A glutamate on one of the target's helices faces an arginine and a histidine from the antibody's heavy chain, while the light chain reaches across the neighbouring helical surface. The target is a P-II family nitrogen regulator from Acidithiobacillaceae, and the binder is an antibody Fv.

Target sequence: MANAISWIRVTAIVRPQRMDQICDGLAELGVGGVTVSEVEGVGQQRGYSTLRSGAWYQSASHPKVQIETIVAADDADRVVALVTSNAATGEMGDGKIWLEPVLQVVSIREEDGS

Starting design: VH: EVQLQQSGPVLVKPGASVKISCKASGYDFTKGFMHWVRQSNGKSLEWIGRINPEDGKTSYKHNFKDKASLTVDKSSSTAYMELHSLTSEDSAVYYCARRPDDYWGQGTTLTVSS VL: QAVVTQESALTTSPGETVTLTCRSSTGAVADNGIANWVQEKPDHLFTGLIAGNTYRIPGVPARFSGSLIGDKAALTITGAQTEDEAIYFCALNINKQAVFGGGTKLTVL

Predicted starting complex, target first:
Amino acid sequence: MANAISWIRVTAIVRPQRMDQICDGLAELGVGGVTVSEVEGVGQQRGYSTLRSGAWYQSASHPKVQIETIVAADDADRVVALVTSNAATGEMGDGKIWLEPVLQVVSIREEDGS
Amino acid sequence: EVQLQQSGPVLVKPGASVKISCKASGYDFTKGFMHWVRQSNGKSLEWIGRINPEDGKTSYKHNFKDKASLTVDKSSSTAYMELHSLTSEDSAVYYCARRPDDYWGQGTTLTVSS
Amino acid sequence: QAVVTQESALTTSPGETVTLTCRSSTGAVADNGIANWVQEKPDHLFTGLIAGNTYRIPGVPARFSGSLIGDKAALTITGAQTEDEAIYFCALNINKQAVFGGGTKLTVL
Repeated sequence: MANAISWIRVTAIVRPQRMDQICDGLAELGVGGVTVSEVEGVGQQRGYSTLRSGAWYQSASHPKVQIETIVAADDADRVVALVTSNAATGEMGDGKIWLEPVLQVVSIREEDGS
Repeated sequence: EVQLQQSGPVLVKPGASVKISCKASGYDFTKGFMHWVRQSNGKSLEWIGRINPEDGKTSYKHNFKDKASLTVDKSSSTAYMELHSLTSEDSAVYYCARRPDDYWGQGTTLTVSS
Repeated sequence: QAVVTQESALTTSPGETVTLTCRSSTGAVADNGIANWVQEKPDHLFTGLIAGNTYRIPGVPARFSGSLIGDKAALTITGAQTEDEAIYFCALNINKQAVFGGGTKLTVL
């Protein structure tokens, strides 16, 4: 591990309602391939729901969206800022974003380039 | 250092077509949409459209859909905007920008005069 | 057809904090789009300031900050300087298109 990190994987877990505006922004930044998955969140966001009787109960999990992309290291801060600002509602359960170094990125098929 | 160098000023008669170039350097040209914007007589800016240099896909503001044609040449890292059926109302300074929030070209003055 | 509205002009003094706003006719900026801020100085000199609502472009002075306030995007200049006299445009990405506001002329006296 001798050198500067060239690539960073950005992973965010966000509210489903914020997925479209986040993905639109990522496309605008020109980031390569964005992967989106439906996931369930379990943790500090315990959500309280009313029973049909009107009483409260805790939900064990909540629907979330996982958004993942690999970007050049120089773009990572900009991607984090975009995702964070568009994911936040100010309420508990807005999600998390984290960064991981990527050693190498290899395209599986031949590049268009003529 | 990121630079966007546009072609020089153009004087044409009504009905003509012109092609404005925007040569990019200092970054991977395929990363980031190229936008085109115009400013008429020191007025507000009008967004014309954008192109993804990776795959050549475009989107246009509705009123420019028949006025402008955007292309790229990846081998020369150059974006092009062709403007059709020019009228005096098309006289403006035209800019390329690597996203409106990023680096801008120096502008190309287009004068359409009888 | 979104309309993006900015103050037409604002006046401030050196050292003061001033906030420029950007509103979309289609609803709250946080729900509908992503705001970018650009500065125009004389001789058509355009410089990007803020991307993605809040990200300050590298090289932009720290006195510039972007935020979302209520339904609007905001550009705040904390401790305005005389060289900040310029026209400031907000551009919103709405429905995959960029829509510019009319620009705010900031005078620093």

Every structure and binding outcome here is a prediction from modelled complexes, and none is measured. Numbering runs sequentially along each chain and follows no antibody scheme. Binder residues are labelled heavy or light, and the template is the best design so far.

In the starting model, target Glu28 forms a salt bridge with heavy Arg50 and a hydrogen bond with heavy His35. Target Arg78 pairs with heavy Asp101 and Asp102, although heavy Arg98 and Arg99 also lie close to it. Target Arg18 pairs with light Asp31.

## Mutant 1: light 95

Light Asn95→Ser is evaluated for its effect on binding, and the predicted call is neutral. Neither side chain at this CDR-L3 position keeps a steady contact with the target, so exchanging one small polar group for another probably changes little. Heavy Arg99 stops packing against target Glu28, at no evident cost. The template is unchanged.

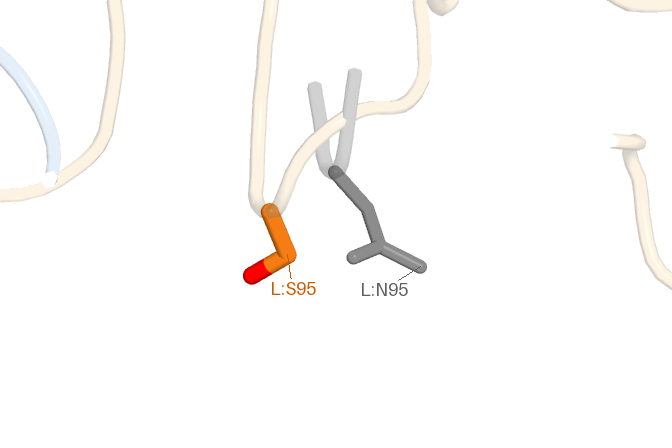
Light Asn95→Ser, with the old side chain gray and the new one orange; target residues are blue in these close-ups, but none is near enough to appear here. The close-ups each come from a single predicted structure, whose polar contacts are dashed; only those that persist from model to model count as bonds in the text.

## Mutant 2: heavy 101

Heavy Asp101→Leu is predicted to fall far below the template. The CDR-H3 aspartate forms a salt bridge with target Arg78, and with leucine there the antibody cannot be placed reliably on the target. Leucine has no charge to offer the arginine. Its introduction also leaves less negative charge to offset nearby heavy Arg98 and Arg99, which may add to the damage. The aspartate stays.

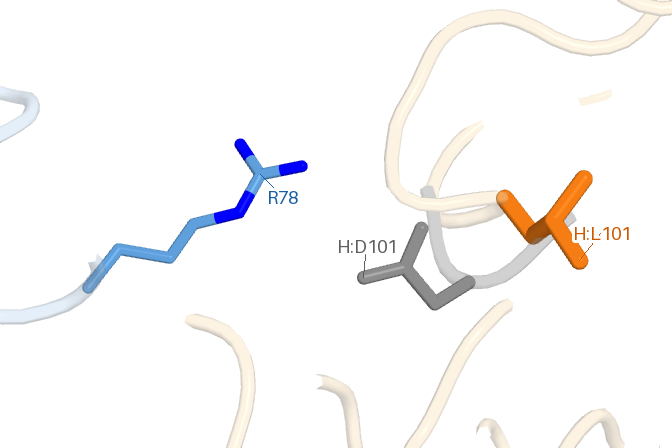
Heavy Asp101→Leu beside target Arg78, with the mutant laid onto the template's pose.

## Mutant 3: heavy 33, light 53 and 55

The model says heavy Phe33→Trp/light Asn53→Ser/light Tyr55→Glu greatly weakens the interface. In the template, heavy Phe33 packs against target Ala27 and Glu28, light Asn53 grazes target Ser85 and Asn86, and light Tyr55 lies across target Asp77, Arg78 and Ala81. The mutant has no dependable pose. Tryptophan may be too bulky, and glutamate replaces a broad ring with a charge near target Asp77, but the three effects cannot be separated. None of the edits is kept.

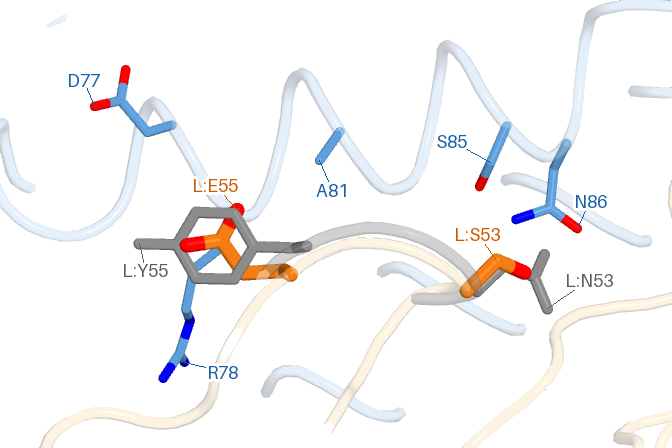
Light Tyr55→Glu and Asn53→Ser with target Asp77, Arg78, Ala81, Ser85 and Asn86.

## Mutant 4: heavy 99

Once heavy Arg99→Thr is made, the predicted interaction is severely undermined. This CDR-H3 arginine sits near the like charge of target Arg78, which could look like a flaw, but it also packs against target Glu28 and Leu29. With threonine, the model finds no convincing arrangement of the complex. The reach of the long side chain, and perhaps its charge near the glutamate, seems to outweigh any repulsion. The arginine stays.

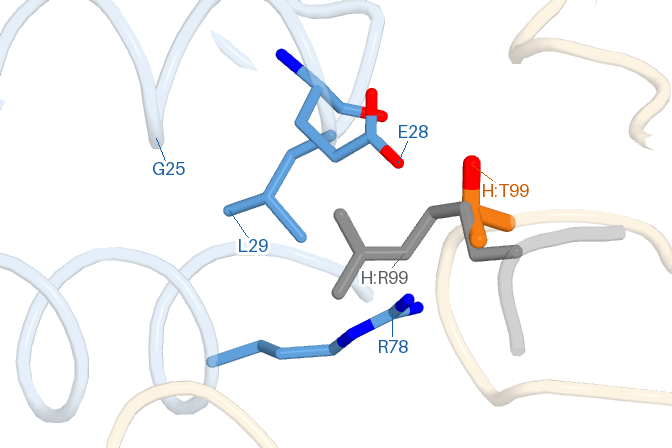
Heavy Arg99→Thr, laid onto the template's pose, with target Gly25, Glu28, Leu29 and Arg78.

## Mutant 5: heavy 99, light 34 and 52

Under heavy Arg99→Asn/light Ile34→Phe/light Gly52→Arg, binding is expected to be strongly disfavoured. Besides changing heavy Arg99, this mutant enlarges two light residues: Ile34, which rests against target Asn86, and Gly52, whose backbone hydrogen-bonds to target Ser85. No trustworthy pose emerges. A large side chain could crowd so close a backbone approach, though losing the heavy-chain arginine might be enough by itself. The template stands.

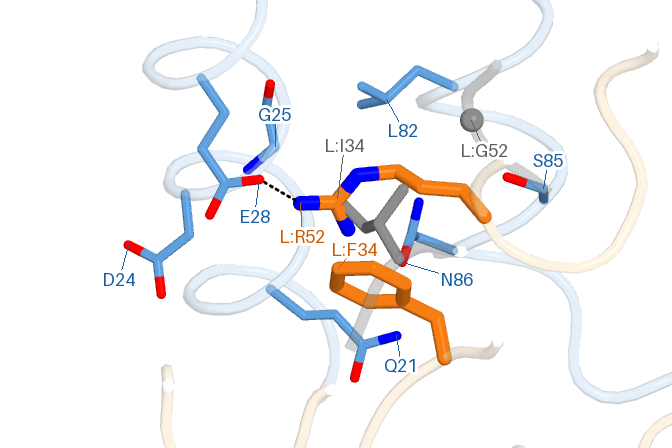
Light Gly52→Arg and Ile34→Phe among target residues including Gln21, Leu82, Ser85 and Asn86.

## Mutant 6: light 93

Light Asn93→Leu is predicted to leave the antibody about as able to bind as before. The CDR-L3 asparagine only brushes target Glu28, whereas leucine packs against it. A glutamate has a short hydrocarbon stretch that a nonpolar neighbour can cover, but this extra contact brings no clear gain alone. The template keeps its asparagine.

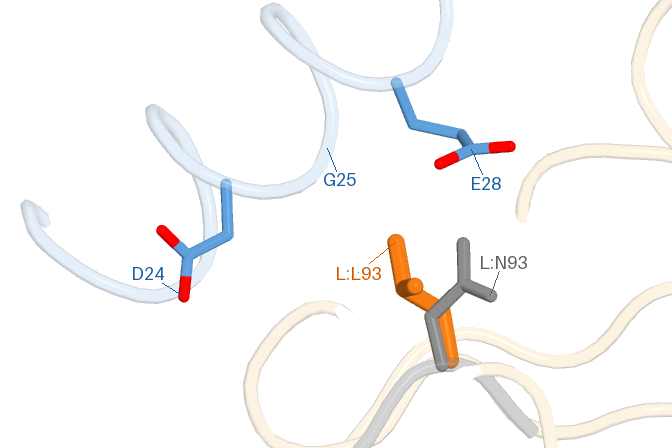
Light Asn93→Leu with target Asp24, Gly25 and Glu28.

## Mutant 7: heavy 50 and 99, light 53

For heavy Arg50→Glu/heavy Arg99→Pro/light Asn53→Ser, the computed call on binding is strongly unfavourable. Heavy Arg50 in CDR-H2 supplies the salt bridge to target Glu28, and reversing its charge would set two acids against each other. Proline removes the long heavy Arg99 side chain, while serine shortens a marginal light-chain contact. The complex has no settled pose, and blame cannot be assigned to one edit. All three are dropped.

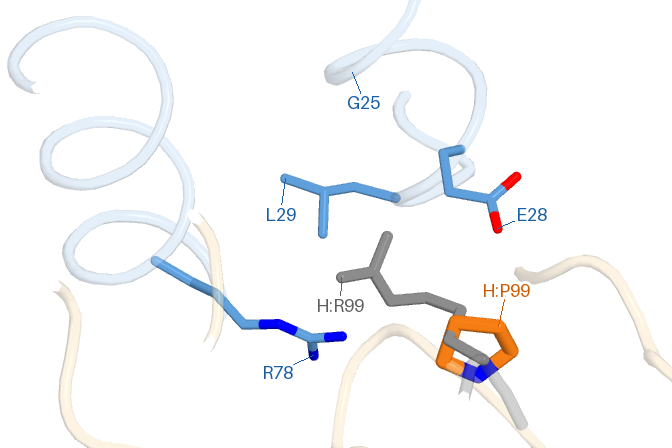
Heavy Arg99→Pro, laid onto the template's pose, with target Gly25, Glu28, Leu29 and Arg78.

## Mutant 8: heavy 32, light 30 and 34

Modelling places heavy Gly32→Phe/light Ala30→Gly/light Ile34→Glu far below the template. Heavy Gly32 just reaches target Leu29 and Gly30, the light Ala30 backbone hydrogen-bonds to target Gln21, and light Ile34 packs on target Asn86. The mutant cannot be positioned with confidence. Crowding by the new ring, a looser CDR-L1 and a charge in place of nonpolar packing are all possible causes. The template is retained.

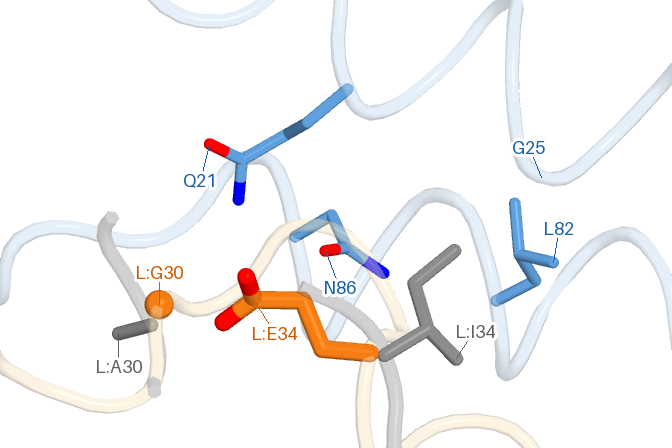
Light Ile34→Glu and Ala30→Gly, laid onto the template's pose, with target Gln21, Gly25, Leu82 and Asn86.

## Mutant 9: heavy 33, light 93 and 95

According to the model, heavy Phe33→Met/light Asn93→Leu/light Asn95→Ser strengthens the interface. The CDR-H1 methionine keeps the packing on target Ala27 and Glu28 and adds a backbone-to-backbone hydrogen bond with Glu28. Light Leu93 and heavy Arg50 both pack against that glutamate, light Ser95 skims target Asp24, and light Ile34 loses its packing on target Asn86.

A flexible methionine may let the loop settle closer than a rigid ring does. Each light edit is neutral alone, but the methionine is never tested alone, so the gain belongs to the combination. All three edits enter the template.

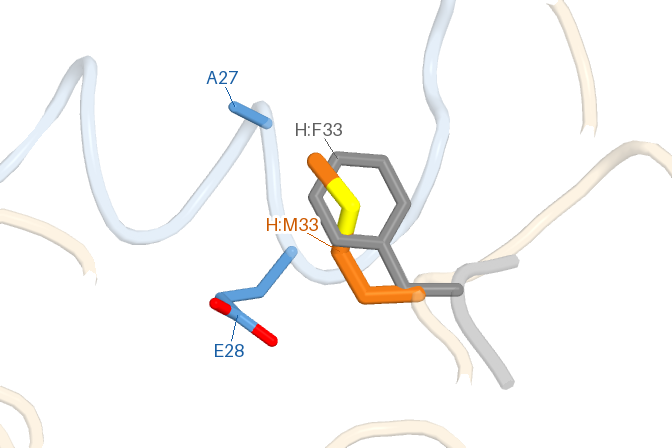
Heavy Phe33→Met against target Ala27 and Glu28.

## Mutant 10: light 55

With light Tyr55→Asp in place, the predicted interaction is undermined. The CDR-L2 aspartate stays against target Arg78 and gains a salt bridge to it, but gives up the tyrosine's packing on target Asp77 and Ala81. Heavy Arg50 also stops packing on target Glu28. Target Arg78 already has two acidic partners, so a third is apparently worth less than a ring covering the helix. The tyrosine stays.

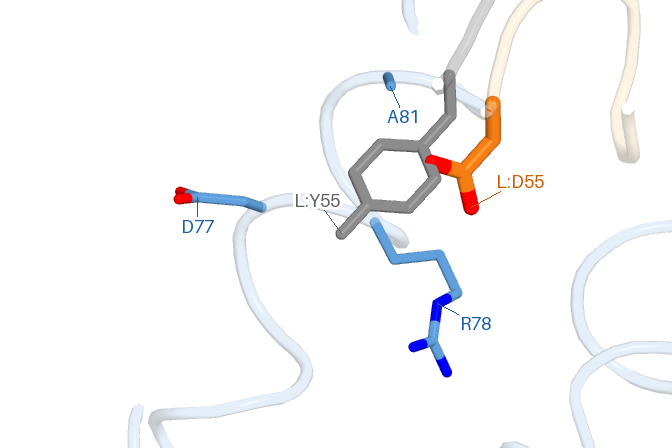
Light Tyr55→Asp with target Asp77, Arg78 and Ala81.

## Mutant 11: heavy 100

Under heavy Pro100→Leu, interaction with the target is predicted to be favoured. Both residues make only glancing contact with target Glu28, so direct contacts do not explain the gain. Around that glutamate, heavy His35 gains packing and heavy Arg50 loses it. Removing the proline's backbone constraint may let CDR-H3 adjust. The leucine is carried forward.

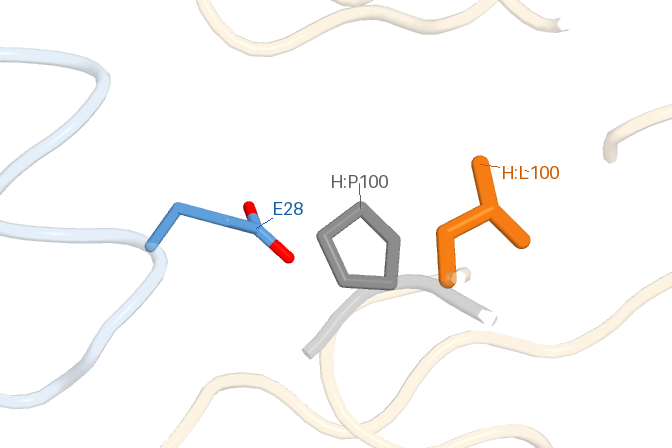
Heavy Pro100→Leu near target Glu28.

## Mutant 12: light 51

Light Ala51→Ser is expected to leave the antibody better able to bind. This framework position adjoins CDR-L2, where alanine hardly reaches target Arg78. Serine forms a hydrogen bond with that arginine, and heavy Arg99 regains its packing on target Glu28. A hydroxyl adds a polar partner with very little extra bulk, which probably suits this busy part of the interface. The serine joins the template.

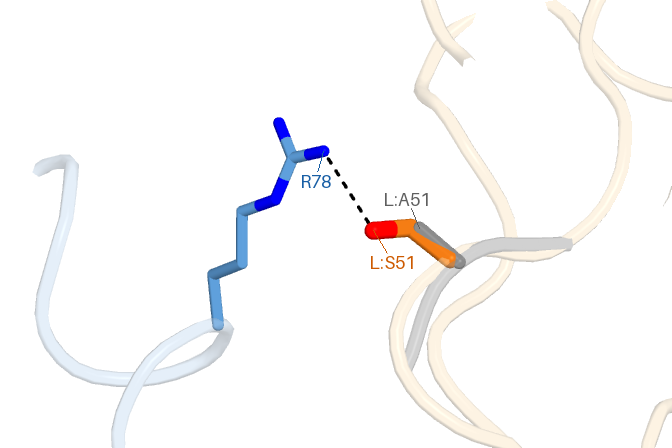
Light Ala51→Ser beside target Arg78.

## Mutant 13: heavy 34, light 51 and 54

Heavy Met34→Leu/light Ser51→Ala/light Thr54→Ser receives an unfavourable call for predicted binding. Heavy position 34 has no steady target contact with either side chain. Light Ala51 gives up the hydrogen bond to target Arg78, and light Ser54 keeps a faint contact with target Ser85 but no longer touches Ala81.

Two backbone hydrogen bonds also disappear, heavy Gly32 to target Leu29 and light Gly52 to target Ser85, along with heavy Arg99's packing on target Glu28. Undoing the serine at light 51 is a likely contributor, given the previous mutant, though the other edits may share the cost. The template is unchanged.

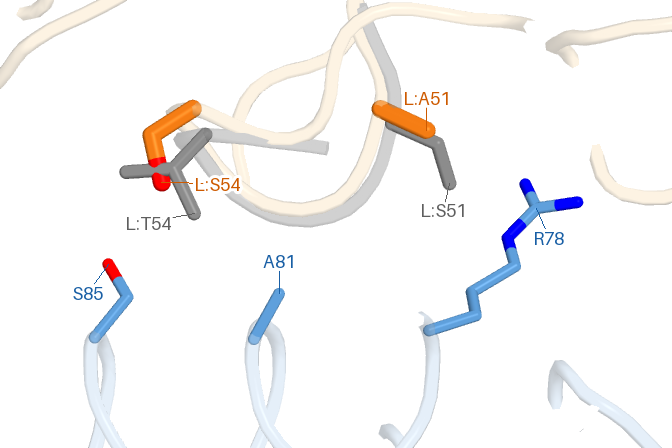
Light Ser51→Ala and Thr54→Ser with target Arg78, Ala81 and Ser85.

## Mutant 14: heavy 32, 99 and 101

Heavy Gly32→Glu/Arg99→Tyr/Asp101→Gln is computed to rank far below the template. By now heavy Gly32 and Arg99 both hydrogen-bond to the backbone of target Leu29, and heavy Asp101 still pairs with target Arg78. The edits add bulk at a close backbone contact and remove two charges, and no reliable pose remains. This agrees with the single edits at heavy 99 and 101 but says little about the glycine alone. Nothing is carried forward.

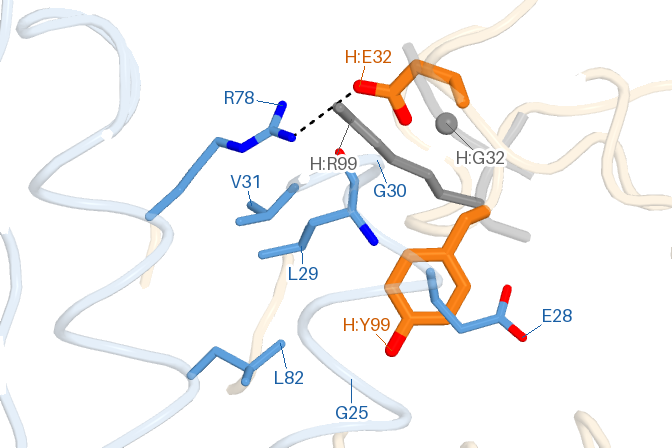
Heavy Arg99→Tyr and Gly32→Glu among target residues including Glu28, Leu29, Gly30, Val31 and Arg78.

## Mutant 15: light 53

The model says light Asn53→Thr weakens the interface. This CDR-L2 asparagine, marginal at the start, hydrogen-bonds to target Ser85 in the current template. Threonine scarcely touches that serine. Heavy Arg99 also loses packing on target Glu28, as does light Ile34 on target Leu82. The shorter, branched side chain probably cannot put its polar group where the amide reaches. The asparagine stays.

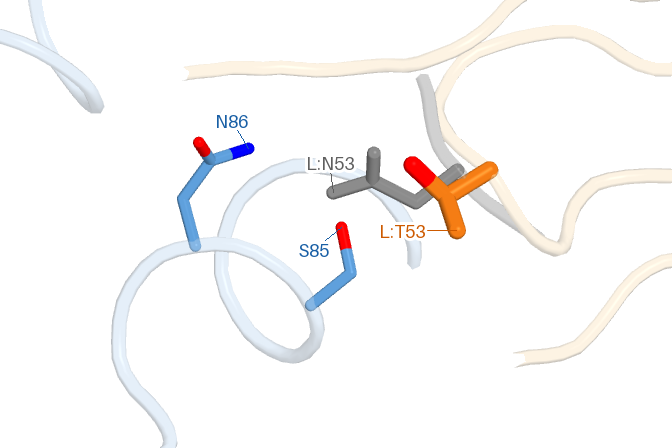
Light Asn53→Thr with target Ser85 and Asn86.

## Mutant 16: light 98

Once light Ala98→His is made, the modelled interaction is undermined. The CDR-L3 alanine has no steady target contact, while histidine both hydrogen-bonds to and packs on target Glu28.

CDR-H1, however, changes partners. The heavy Gly32 backbone bond moves from target Leu29 to Gly30. Heavy Met33 gains a backbone bond to target Leu29 and packing on Gly30, but leaves Ala27, and heavy Lys31 loses its salt bridge with target Asp75. Pushing another side chain against the glutamate seems to displace a better arrangement. The alanine stays.

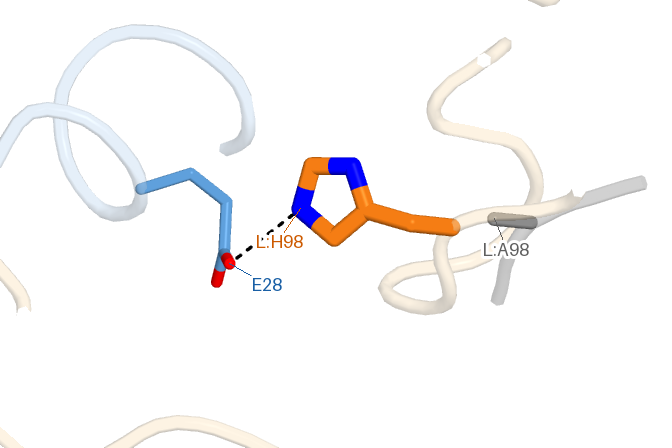
Light Ala98→His against target Glu28.

## Mutant 17: light 55

Under light Tyr55→Met, binding is predicted to be strongly disfavoured. The tyrosine packs on target Arg78 and Ala81, whereas methionine holds only the arginine, and light Ser51 loses its hydrogen bond to that residue. Aspartate also fails to cover target Ala81 from this position. Neither charge nor flexible hydrophobic bulk appears to replace the flat aromatic ring, so the tyrosine stays.

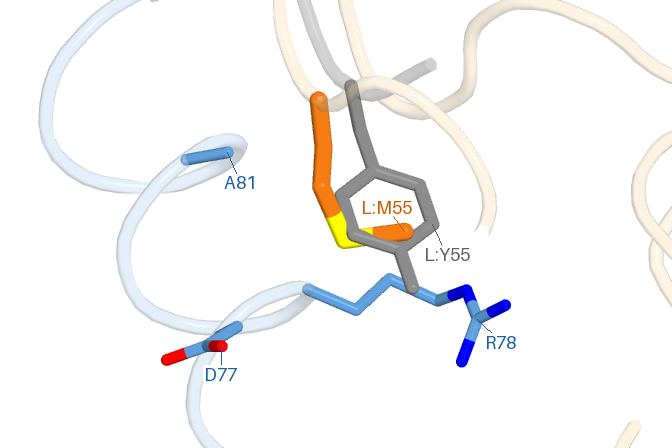
Light Tyr55→Met with target Asp77, Arg78 and Ala81.

## The resulting design

The best design overall is mutant 12, carrying heavy Phe33→Met/Pro100→Leu and light Ala51→Ser/Asn93→Leu/Asn95→Ser. Its predicted binding is far better than that of the start, and its interface is modelled with confidence.

Final design: VH: EVQLQQSGPVLVKPGASVKISCKASGYDFTKGMMHWVRQSNGKSLEWIGRINPEDGKTSYKHNFKDKASLTVDKSSSTAYMELHSLTSEDSAVYYCARRLDDYWGQGTTLTVSS VL: QAVVTQESALTTSPGETVTLTCRSSTGAVADNGIANWVQEKPDHLFTGLISGNTYRIPGVPARFSGSLIGDKAALTITGAQTEDEAIYFCALLISKQAVFGGGTKLTVL

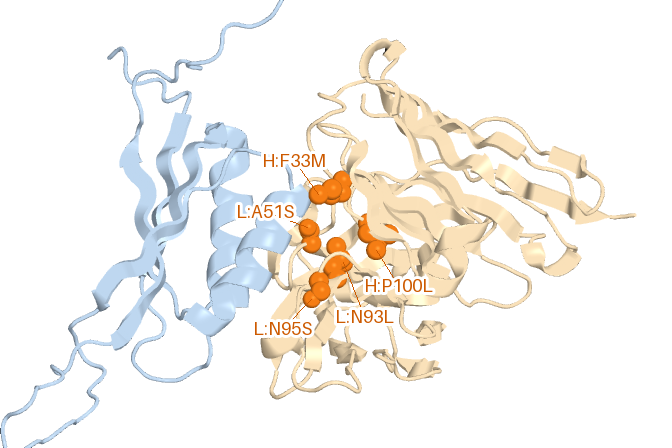
The whole final complex, with the target pale blue, the binder pale orange and the side chains that differ from the start shown as orange spheres.

## What the target wants

The predictions favour an interface built around target Glu28 and Arg78. The glutamate takes a positive charge from heavy Arg50, a hydrogen bond from heavy His35 and nonpolar packing from heavy Met33 and light Leu93. Heavy position 99 favours its long arginine, despite the nearby like charge, and heavy 100 prefers leucine to proline. Target Arg78 is best served by acids at heavy 101 and 102, a small hydroxyl at light 51 and an aromatic ring at light 55 that also covers target Ala81.

Around these, the favoured design keeps an amide at light 53 for target Ser85, and salt bridges from heavy Lys31 to target Asp75 and light Asp31 to target Arg18. Glycines at heavy 32 and light 52 make close backbone bonds, although they are only ever changed alongside other edits.

The predictions argue against replacing heavy Arg99, heavy Asp101 or light Tyr55, and against crowding target Glu28 from light 98. A new salt bridge or hydrogen bond is favoured here only when the surrounding contacts survive it.